# Substitutions in a minibinder against a bacterial nucleotidyltransferase

Target, a bacterial nucleotidyltransferase: MTLLAAHLPISEQTLAQLCRRYPVRKLASFGSVLRQDFRPDSDVDVLVEFEPGHVPGLAFFAIQEELARLLGREVELHTPKFLSSYFRDQVLAEAAVQYEQG

Starting binder: NPPGEPLSPRKQKARGRDYVREFLRERGLDDLSDEAIDLLAAIVVVHLINVFEEFDGDIPLEEGWRIAKARFAEAFEAARRAAQ

Folding the sequences together gives this model.
Amino acid sequence: MTLLAAHLPISEQTLAQLCRRYPVRKLASFGSVLRQDFRPDSDVDVLVEFEPGHVPGLAFFAIQEELARLLGREVELHTPKFLSSYFRDQVLAEAAVQYEQG
Amino acid sequence: NPPGEPLSPRKQKARGRDYVREFLRERGLDDLSDEAIDLLAAIVVVHLINVFEEFDGDIPLEEGWRIAKARFAEAFEAARRAAQ
């Protein structure tokens, strides 16, 4: 089980298959899913990194929708640069890596 | 002190839907389905995300939207010309 599995069980194999298909270089969780105040109706904040120089396309929303289906709840997908510069360093420091290529 | 919240892609997509409806109305294309509006809104937000990538995340949201809307409009008109 991954760190998402602390509240939301998903197999590492299932997550890896999703990430390889798009592909995703790195996927992490942050926010309330890592804390005790996570509720049954809480959204899941997910950070995704693509290969350097790879510009996200509609795959961004396809990944978000597929994760939501697998986890049974709404997912808020982010990229490091789409996080505002005010919060980026803090989010990157707190994030728990769930998948990383290589 | 809790940290501030990151930008909400879901809120940006909702804003994108509002923009797309007006953009299409201005062009006499306001009969498109909700599904088509949703797809076009996703495309506008993809432009926004790409703008943030180009500026290394160092751009005010409103300026990012201004650029994203301009890029979406250009791409939309180019696609219309290609379909002629």
């Amino acid at each position: 089980m991954t760190l998402l599995a602390a509240h939301l069980p998903i197999s590492e194999q299932t997550l890896a298959q999703l990430c390889r298909r798009y592909p995703v270089r790195k996927l992490a969780s942050f926010g309330s899913v890592l804390r005790q105040d996570f509720r049954p109706d809480s959204d899941v904040d997910v950070l995704v990194e693509f290969e350097p120089g790879h510009v996200p396309g509609l795959a961004f929303f396809a990944i978000q929708e597929e994760l939501a289906r697998l986890l049974g709840r709404e997912v808020e997908l982010h990229t490091p640069k789409f996080l505002s510069s005010y919060f980026r360093d803090q989010v990157l420091a707190e994030a728990a890596v769930q998948y990383e290529q290589g | 002190n809790p940290p501030g919240e990151p930008l909400s892609p879901r809120k940006q997509k909702a804003r994108g839907r509002d923009y797309v409806r007006e953009f299409l109305r201005e062009r006499g294309l306001d009969d498109l389905s909700d599904e088509a509006i949703d797809l076009l809104a996703a495309i506008v937000v993809v432009h926004l995300i790409n703008v943030f990538e180009e500026f290394d995340g160092d751009i005010p949201l409103e300026e990012g939207w201004r650029i994203a809307k301009a890029r979406f409009a250009e791409a939309f008109e180019a696609a219309r010309r290609a379909a002629q």

All structures and outcomes here were predicted by computation rather than measured.

## Variant 1

Changing binder leucine 39 to serine and valine 46 to threonine was computed to be unfavorable. Both smaller or more polar side chains lost their packing against target Leu58, although Thr46 still met target Gly57. Neither substitution could be blamed individually, and the starting design was kept.

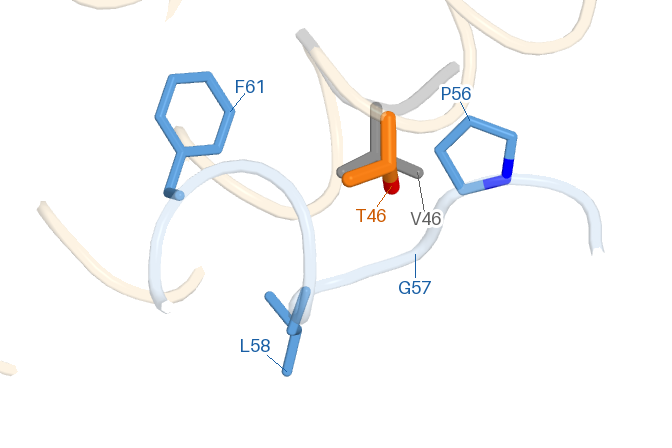
Valine 46 (gray) to threonine (orange), with target Pro56, Gly57, Leu58 and Phe61 in blue. Dashes in these pictures mark polar contacts in a single prediction; the text goes by what most predictions agree on, which may be fewer bonds.

## Variant 2

Together, lysine 13 to aspartate, isoleucine 43 to valine and isoleucine 49 to tyrosine were predicted to impair binding severely. The original residues had covered a hydrophobic target surface of Leu58, Phe60, Phe61 and Phe82. The variant could not be placed reliably, so its contacts were unknown.

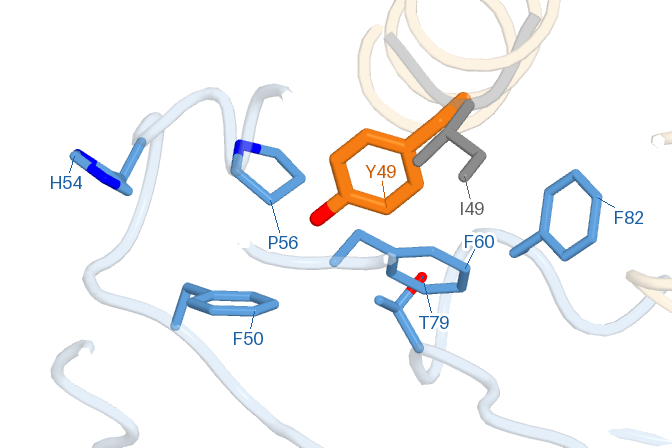
Isoleucine 49 to tyrosine, with target Pro56, Phe60 and Phe82.

## Variant 3

Arginine 10 to methionine, leucine 39 to glycine and asparagine 50 to leucine were predicted to be harmless, but brought no gain and were not kept. Binder Arg10 had formed salt bridges with target Asp43, Glu74 and Glu76, whereas Met10 lay against target Phe61 and Gln64. Gly39 only grazed target Leu58, and Leu50 stayed on target Val55. The new packing may have offset the lost charge pairing.

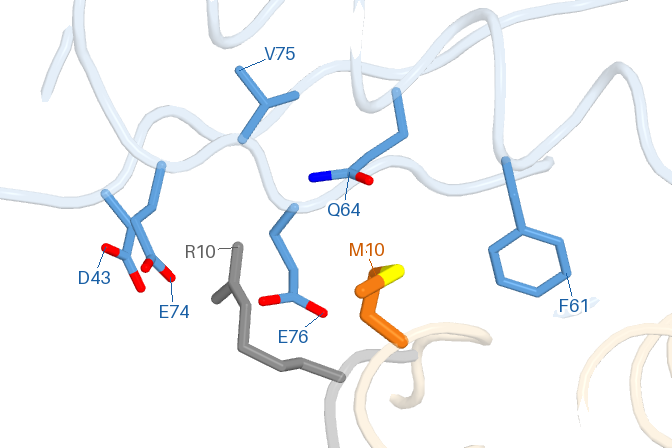
Arginine 10 to methionine, with target Asp43, Phe61, Gln64, Glu74 and Glu76.

## Variant 4

For lysine 13 to leucine, leucine 48 to tyrosine and phenylalanine 52 to leucine, the predicted effect was negative. Leu13 still met target Phe61, but Tyr48 left target Phe82, and Leu52 kept that ring while losing target Lys81. Thinner coverage of this target helix was a plausible cause, though contacts with target Glu76 and Leu58 also weakened.

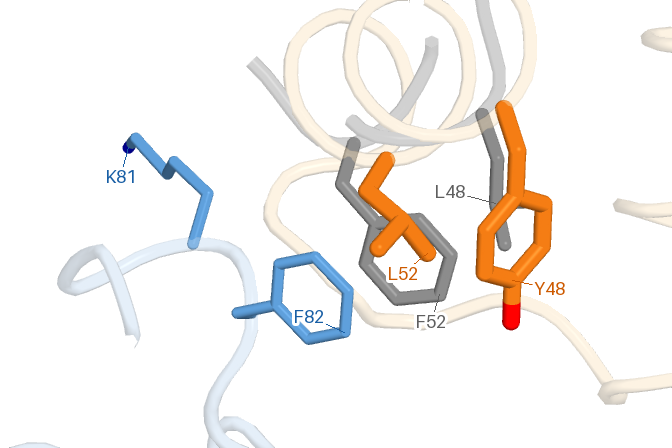
Phenylalanine 52 to leucine and leucine 48 to tyrosine, with target Lys81 and Phe82.

## Variant 5

Leucine 7 to tyrosine with isoleucine 49 to leucine was expected to enhance affinity. In the binder's opening loop, Tyr7 gave up a backbone hydrogen bond to target His78 but rested on target Ser84 as well as Phe82. On the second helix, Leu49 added target Pro56 to its contacts with Phe60 and Phe82. Binder Leu61 also reached target Phe82, suggesting a better fit around that ring. This became the best design so far.

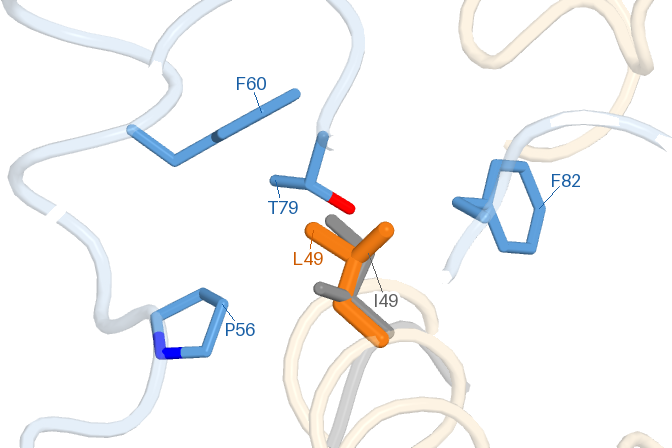
Isoleucine 49 to leucine, with target Pro56, Phe60 and Phe82.

## Variant 6

Proline 9 to asparagine, valine 45 to alanine and leucine 49 to tyrosine were computed to be strongly unfavorable. Asn9 traded packing on target His78 and Phe82 for hydrogen bonds to target Gln64, Glu76 and Leu77. Ala45 remained on target Phe61, which Tyr49 now touched in place of target Pro56. Binder Leu61 lost target Phe82. The new hydrogen bonds apparently could not make up for the rearranged packing.

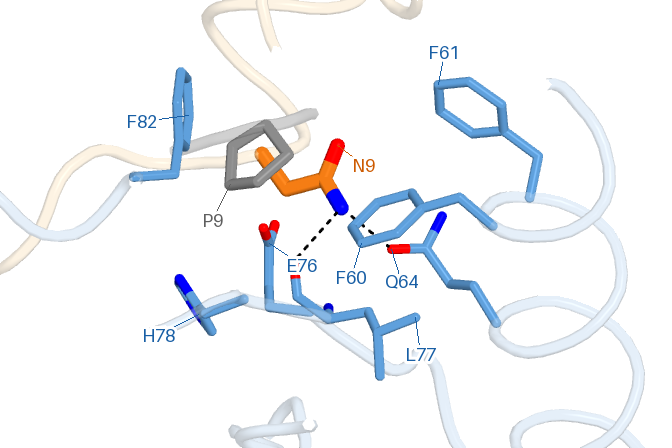
Proline 9 to asparagine, with target Gln64, Glu76, Leu77, His78 and Phe82.

## Variant 7

Changing alanine 42 to glycine and glutamate 53 to lysine was expected to reduce affinity sharply. Gly42 scarcely reached target Phe61, and Lys53 lost the glutamate's packing on target Pro56 and Lys81. Placing a positive charge beside that target lysine probably added repulsion.

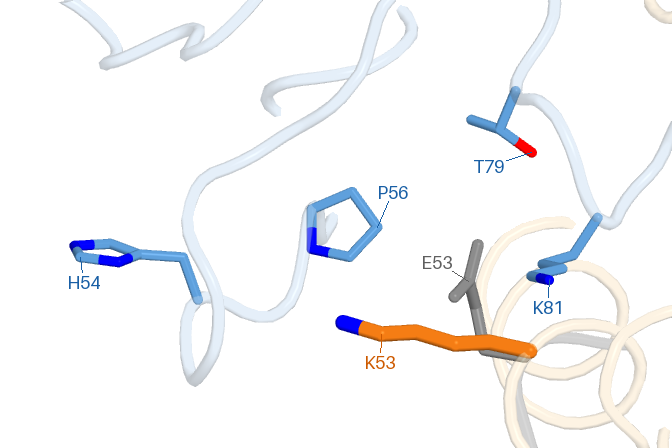
Glutamate 53 to lysine, with target His54, Pro56 and Lys81.

## Variant 8

Glutamate 5 to valine, leucine 49 to valine and phenylalanine 52 to tryptophan were predicted to be very harmful. No trustworthy complex emerged. Binder Glu5 had been peripheral, while Leu49 and Phe52 had both pressed on target Phe82, so shortening one and enlarging the other may have spoiled the fit.

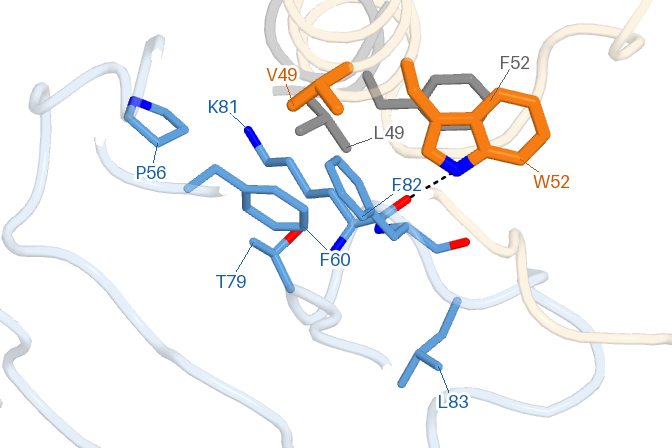
Leucine 49 to valine and phenylalanine 52 to tryptophan, with target Phe60, Lys81 and Phe82.

## Variant 9

With proline 6 to methionine and arginine 10 to lysine, the predicted effect was neutral. Met6 settled against target Phe30, His78 and Phe87, which the proline had only skimmed. Lys10 kept salt bridges to target Asp43 and Glu74 but held target Glu76 through a backbone hydrogen bond instead. The extra loop packing gave no net benefit, and neither substitution was retained.

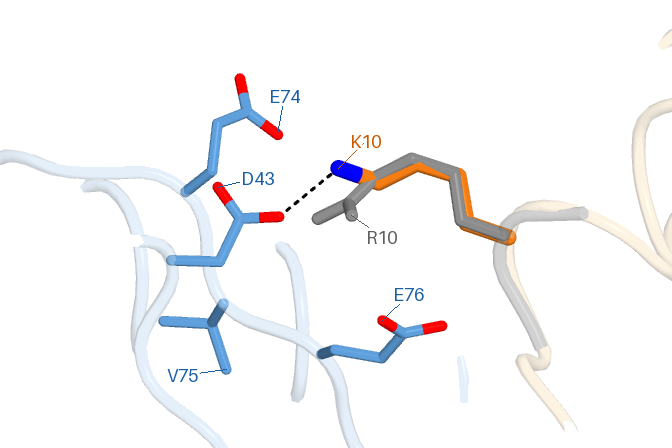
Arginine 10 to lysine, with target Asp43, Glu74 and Glu76.

## Variant 10

Serine 8 to tyrosine, proline 9 to histidine and asparagine 50 to valine were predicted to impair binding. Tyr8 lost the serine's hydrogen bond to target Glu76. His9 lay on target Phe82 and Ser84 while binder Tyr7 left both, suggesting that the larger residues displaced the loop. Val50 preserved contact with target Val55.

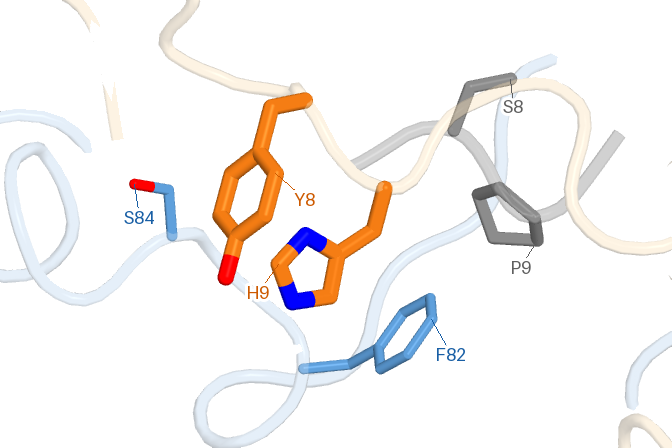
Proline 9 to histidine and serine 8 to tyrosine near target Phe82 and Ser84, with the old binder laid onto the new pose.

## Variant 11

Leucine 39 to proline, valine 45 to glycine and asparagine 50 to glutamate had a strongly negative predicted effect. Pro39 made no stable contact, Gly45 lost most of the packing on target Phe61, and Glu50 stayed on target Val55. Proline and glycine both tend to destabilize helices, so the binder's second helix may also have suffered.

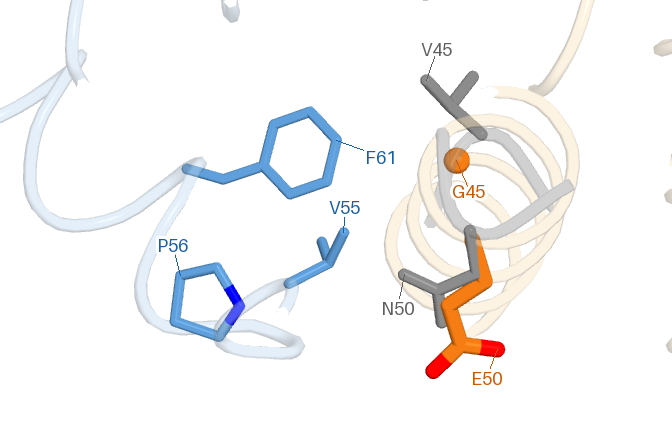
Asparagine 50 to glutamate and valine 45 to glycine, with target Val55, Pro56 and Phe61.

## Variant 12

The combination of proline 3 to glycine, asparagine 50 to tyrosine and glutamate 53 to valine was computed to be highly unfavorable. Gly3 had no lasting contact, and Tyr50 still met target Val55. Val53 kept target Lys81 but lost target Pro56, and binder Phe52 slipped off that lysine. As in variant 7, removing the acid near a positive charge may have contributed.

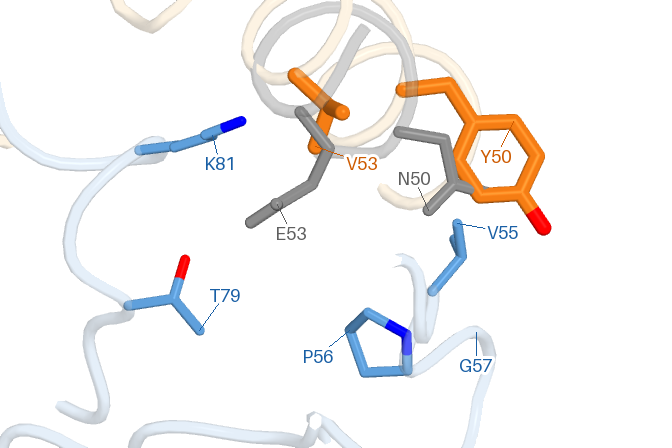
Glutamate 53 to valine and asparagine 50 to tyrosine, with target Val55, Pro56 and Lys81.

## Variant 13

Proline 3 to histidine, valine 46 to glycine and phenylalanine 52 to tyrosine were predicted to improve binding. His3 made no stable contact, Tyr52 stayed on target Lys81 and Phe82, and Gly46 gave up packing on target Gly57, Leu58 and Phe61. Binder Pro9 gained target Phe60 and Phe61, while Arg10 gained a hydrogen bond to the backbone of target Val75 and lost its salt bridge to target Asp43.

Removing the valine may have let the binder settle differently, although no substitution was isolated. Lost packing at position 46 thus seemed insufficient to explain variant 1. All three substitutions entered the best design so far.

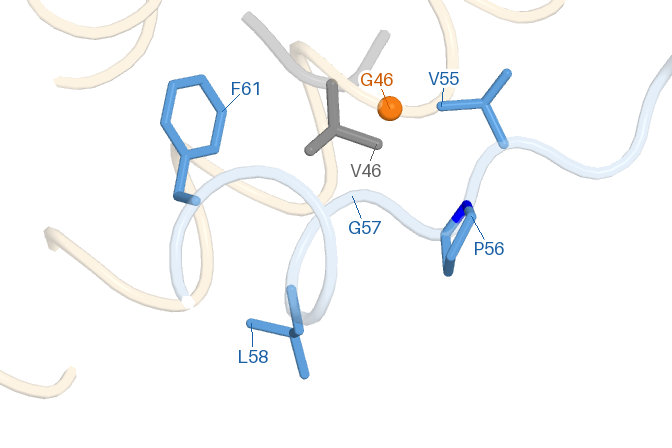
Valine 46 to glycine, with target Val55, Gly57, Leu58 and Phe61.

## Variant 14

Asparagine 1 to proline, histidine 47 to leucine and phenylalanine 55 to glutamate were expected to reduce affinity. None of these binder positions engaged the target firmly before or after, so the contacts did not explain the result.

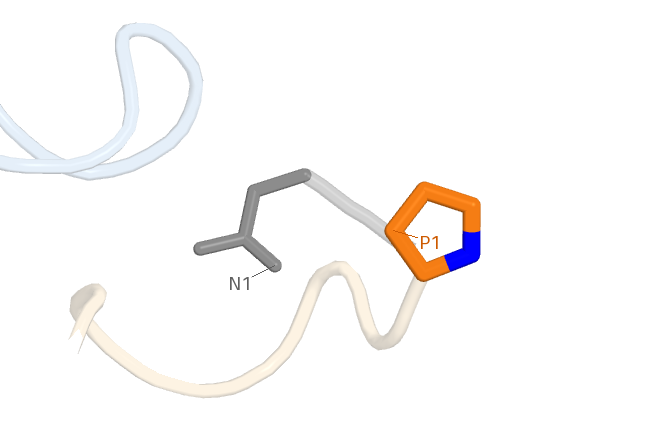
Asparagine 1 to proline, with the old binder laid onto the new pose and no target residue close enough to draw.

## Variant 15

Changing glycine 4 to threonine, glutamine 12 to tyrosine and glycine 57 to glutamate was predicted to be severely harmful, and the binder's placement became uncertain. Binder Gln12 had rested on target Phe82, and the backbone of binder Gly57 had hydrogen-bonded to target Arg88. The loops may have needed backbone shapes that glycine adopts most easily.

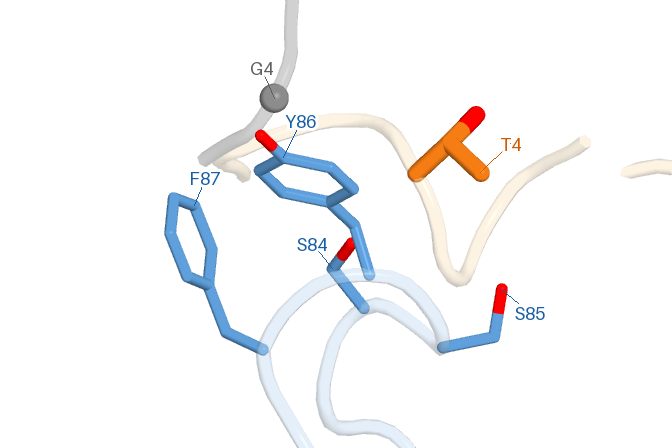
Glycine 4 to threonine near target Tyr86 and Phe87, with the variant laid onto the earlier design's pose.

## Variant 16

For proline 9 to leucine, leucine 48 to arginine and leucine 61 to alanine, the predicted effect was strongly negative. Each original residue had touched target Phe82 from a different binder helix. No reliable arrangement was found, but adding a charge and reshaping this hydrophobic pocket plausibly disrupted it.

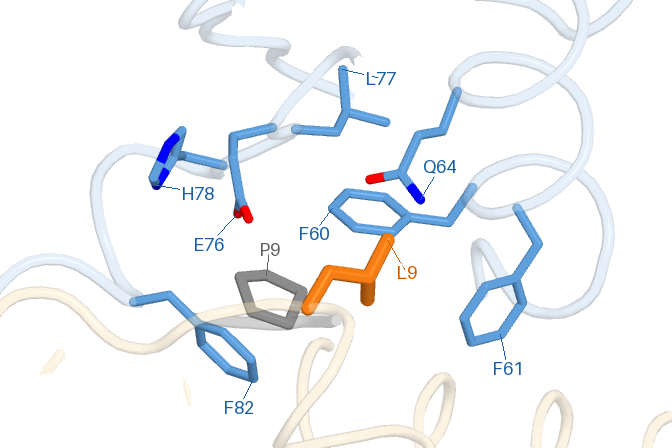
Proline 9 to leucine, with target Phe60, Phe61 and Phe82.

## Variant 17

Lysine 13 to leucine, leucine 39 to phenylalanine and glutamate 53 to aspartate were computed to be neutral and were not adopted. Leu13 and Phe39 maintained packing on target Phe61 and Leu58, respectively. Asp53 exchanged the glutamate's packing for a hydrogen bond to the backbone of target Gly53. Unlike lysine or valine, it preserved the negative charge, which may explain its tolerance.

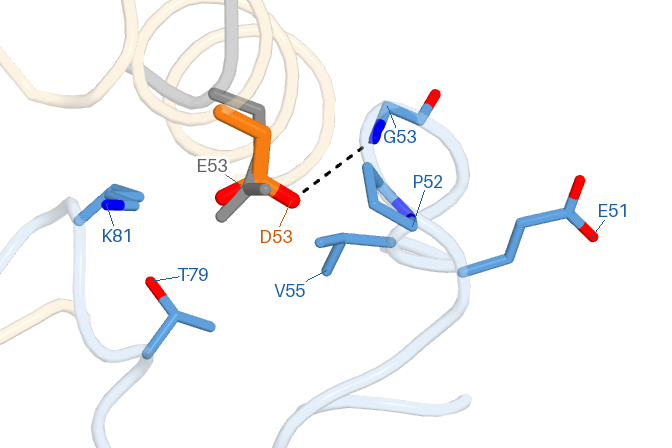
Glutamate 53 to aspartate, with target Gly53, Val55 and Lys81.

## Variant 18

Asparagine 1 to proline with leucine 39 to glutamate was expected to leave affinity about unchanged. Pro1 had no persistent contact, and Glu39 still lay against target Leu58, suggesting that this position did not require a hydrophobic residue. Neither substitution was kept.

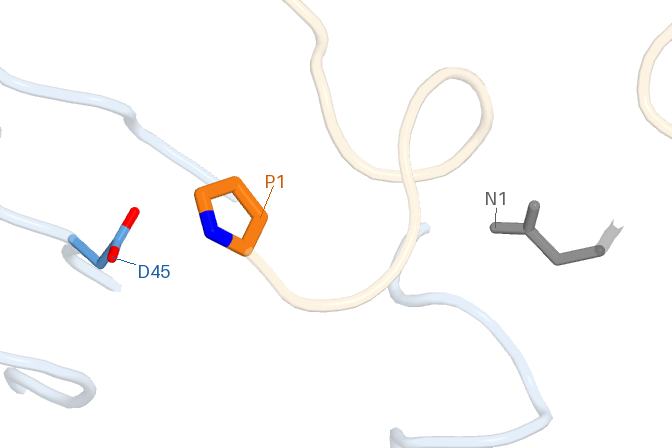
Asparagine 1 to proline, with target Asp45 drawn and the old binder laid onto the new pose.

## The final design

Variant 13 was the best overall and was predicted to improve binding greatly over the start. It carried proline 3 to histidine, leucine 7 to tyrosine, valine 46 to glycine, isoleucine 49 to leucine and phenylalanine 52 to tyrosine.

Final binder: NPHGEPYSPRKQKARGRDYVREFLRERGLDDLSDEAIDLLAAIVVGHLLNVYEEFDGDIPLEEGWRIAKARFAEAFEAARRAAQ

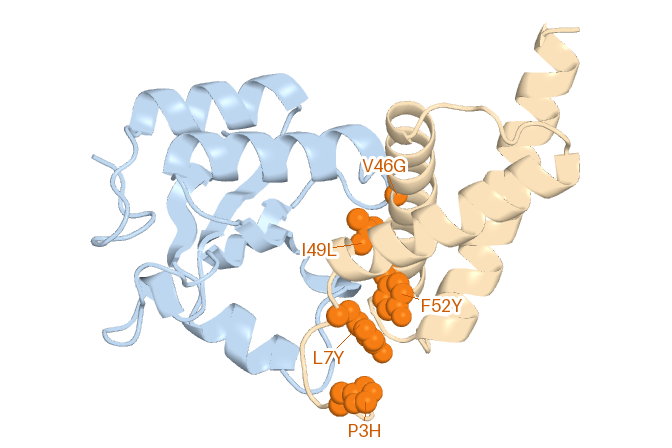
The final complex, with the target pale blue, the binder pale orange and side chains that differ from the start as orange spheres.

## What the target wants from a binder

The predictions favored close, largely nonpolar packing around target Phe82, supplied by binder Tyr7, Pro9, Gln12, Leu48, Leu49, Tyr52 and Leu61. Pro9 and Leu49 also covered target Phe60, while compact Ala42, Ile43 and Val45 covered the patch of target Leu58 and Phe61.

Among polar contacts, the favored design placed binder Ser8 and Arg10 at target Glu76, acidic residues 53 and 56 near target Lys81, and the Gly57 backbone at target Arg88. Binder position 10 also tolerated lysine or methionine, and position 39 accepted glycine, phenylalanine or glutamate.

The predictions disfavored variants that replaced binder Pro9, put tyrosine or valine at 49, put tyrosine or arginine at 48, put leucine or tryptophan at 52, shrank Val45 or removed the acid at 53. Because substitutions always came in groups, these preferences remained inferences.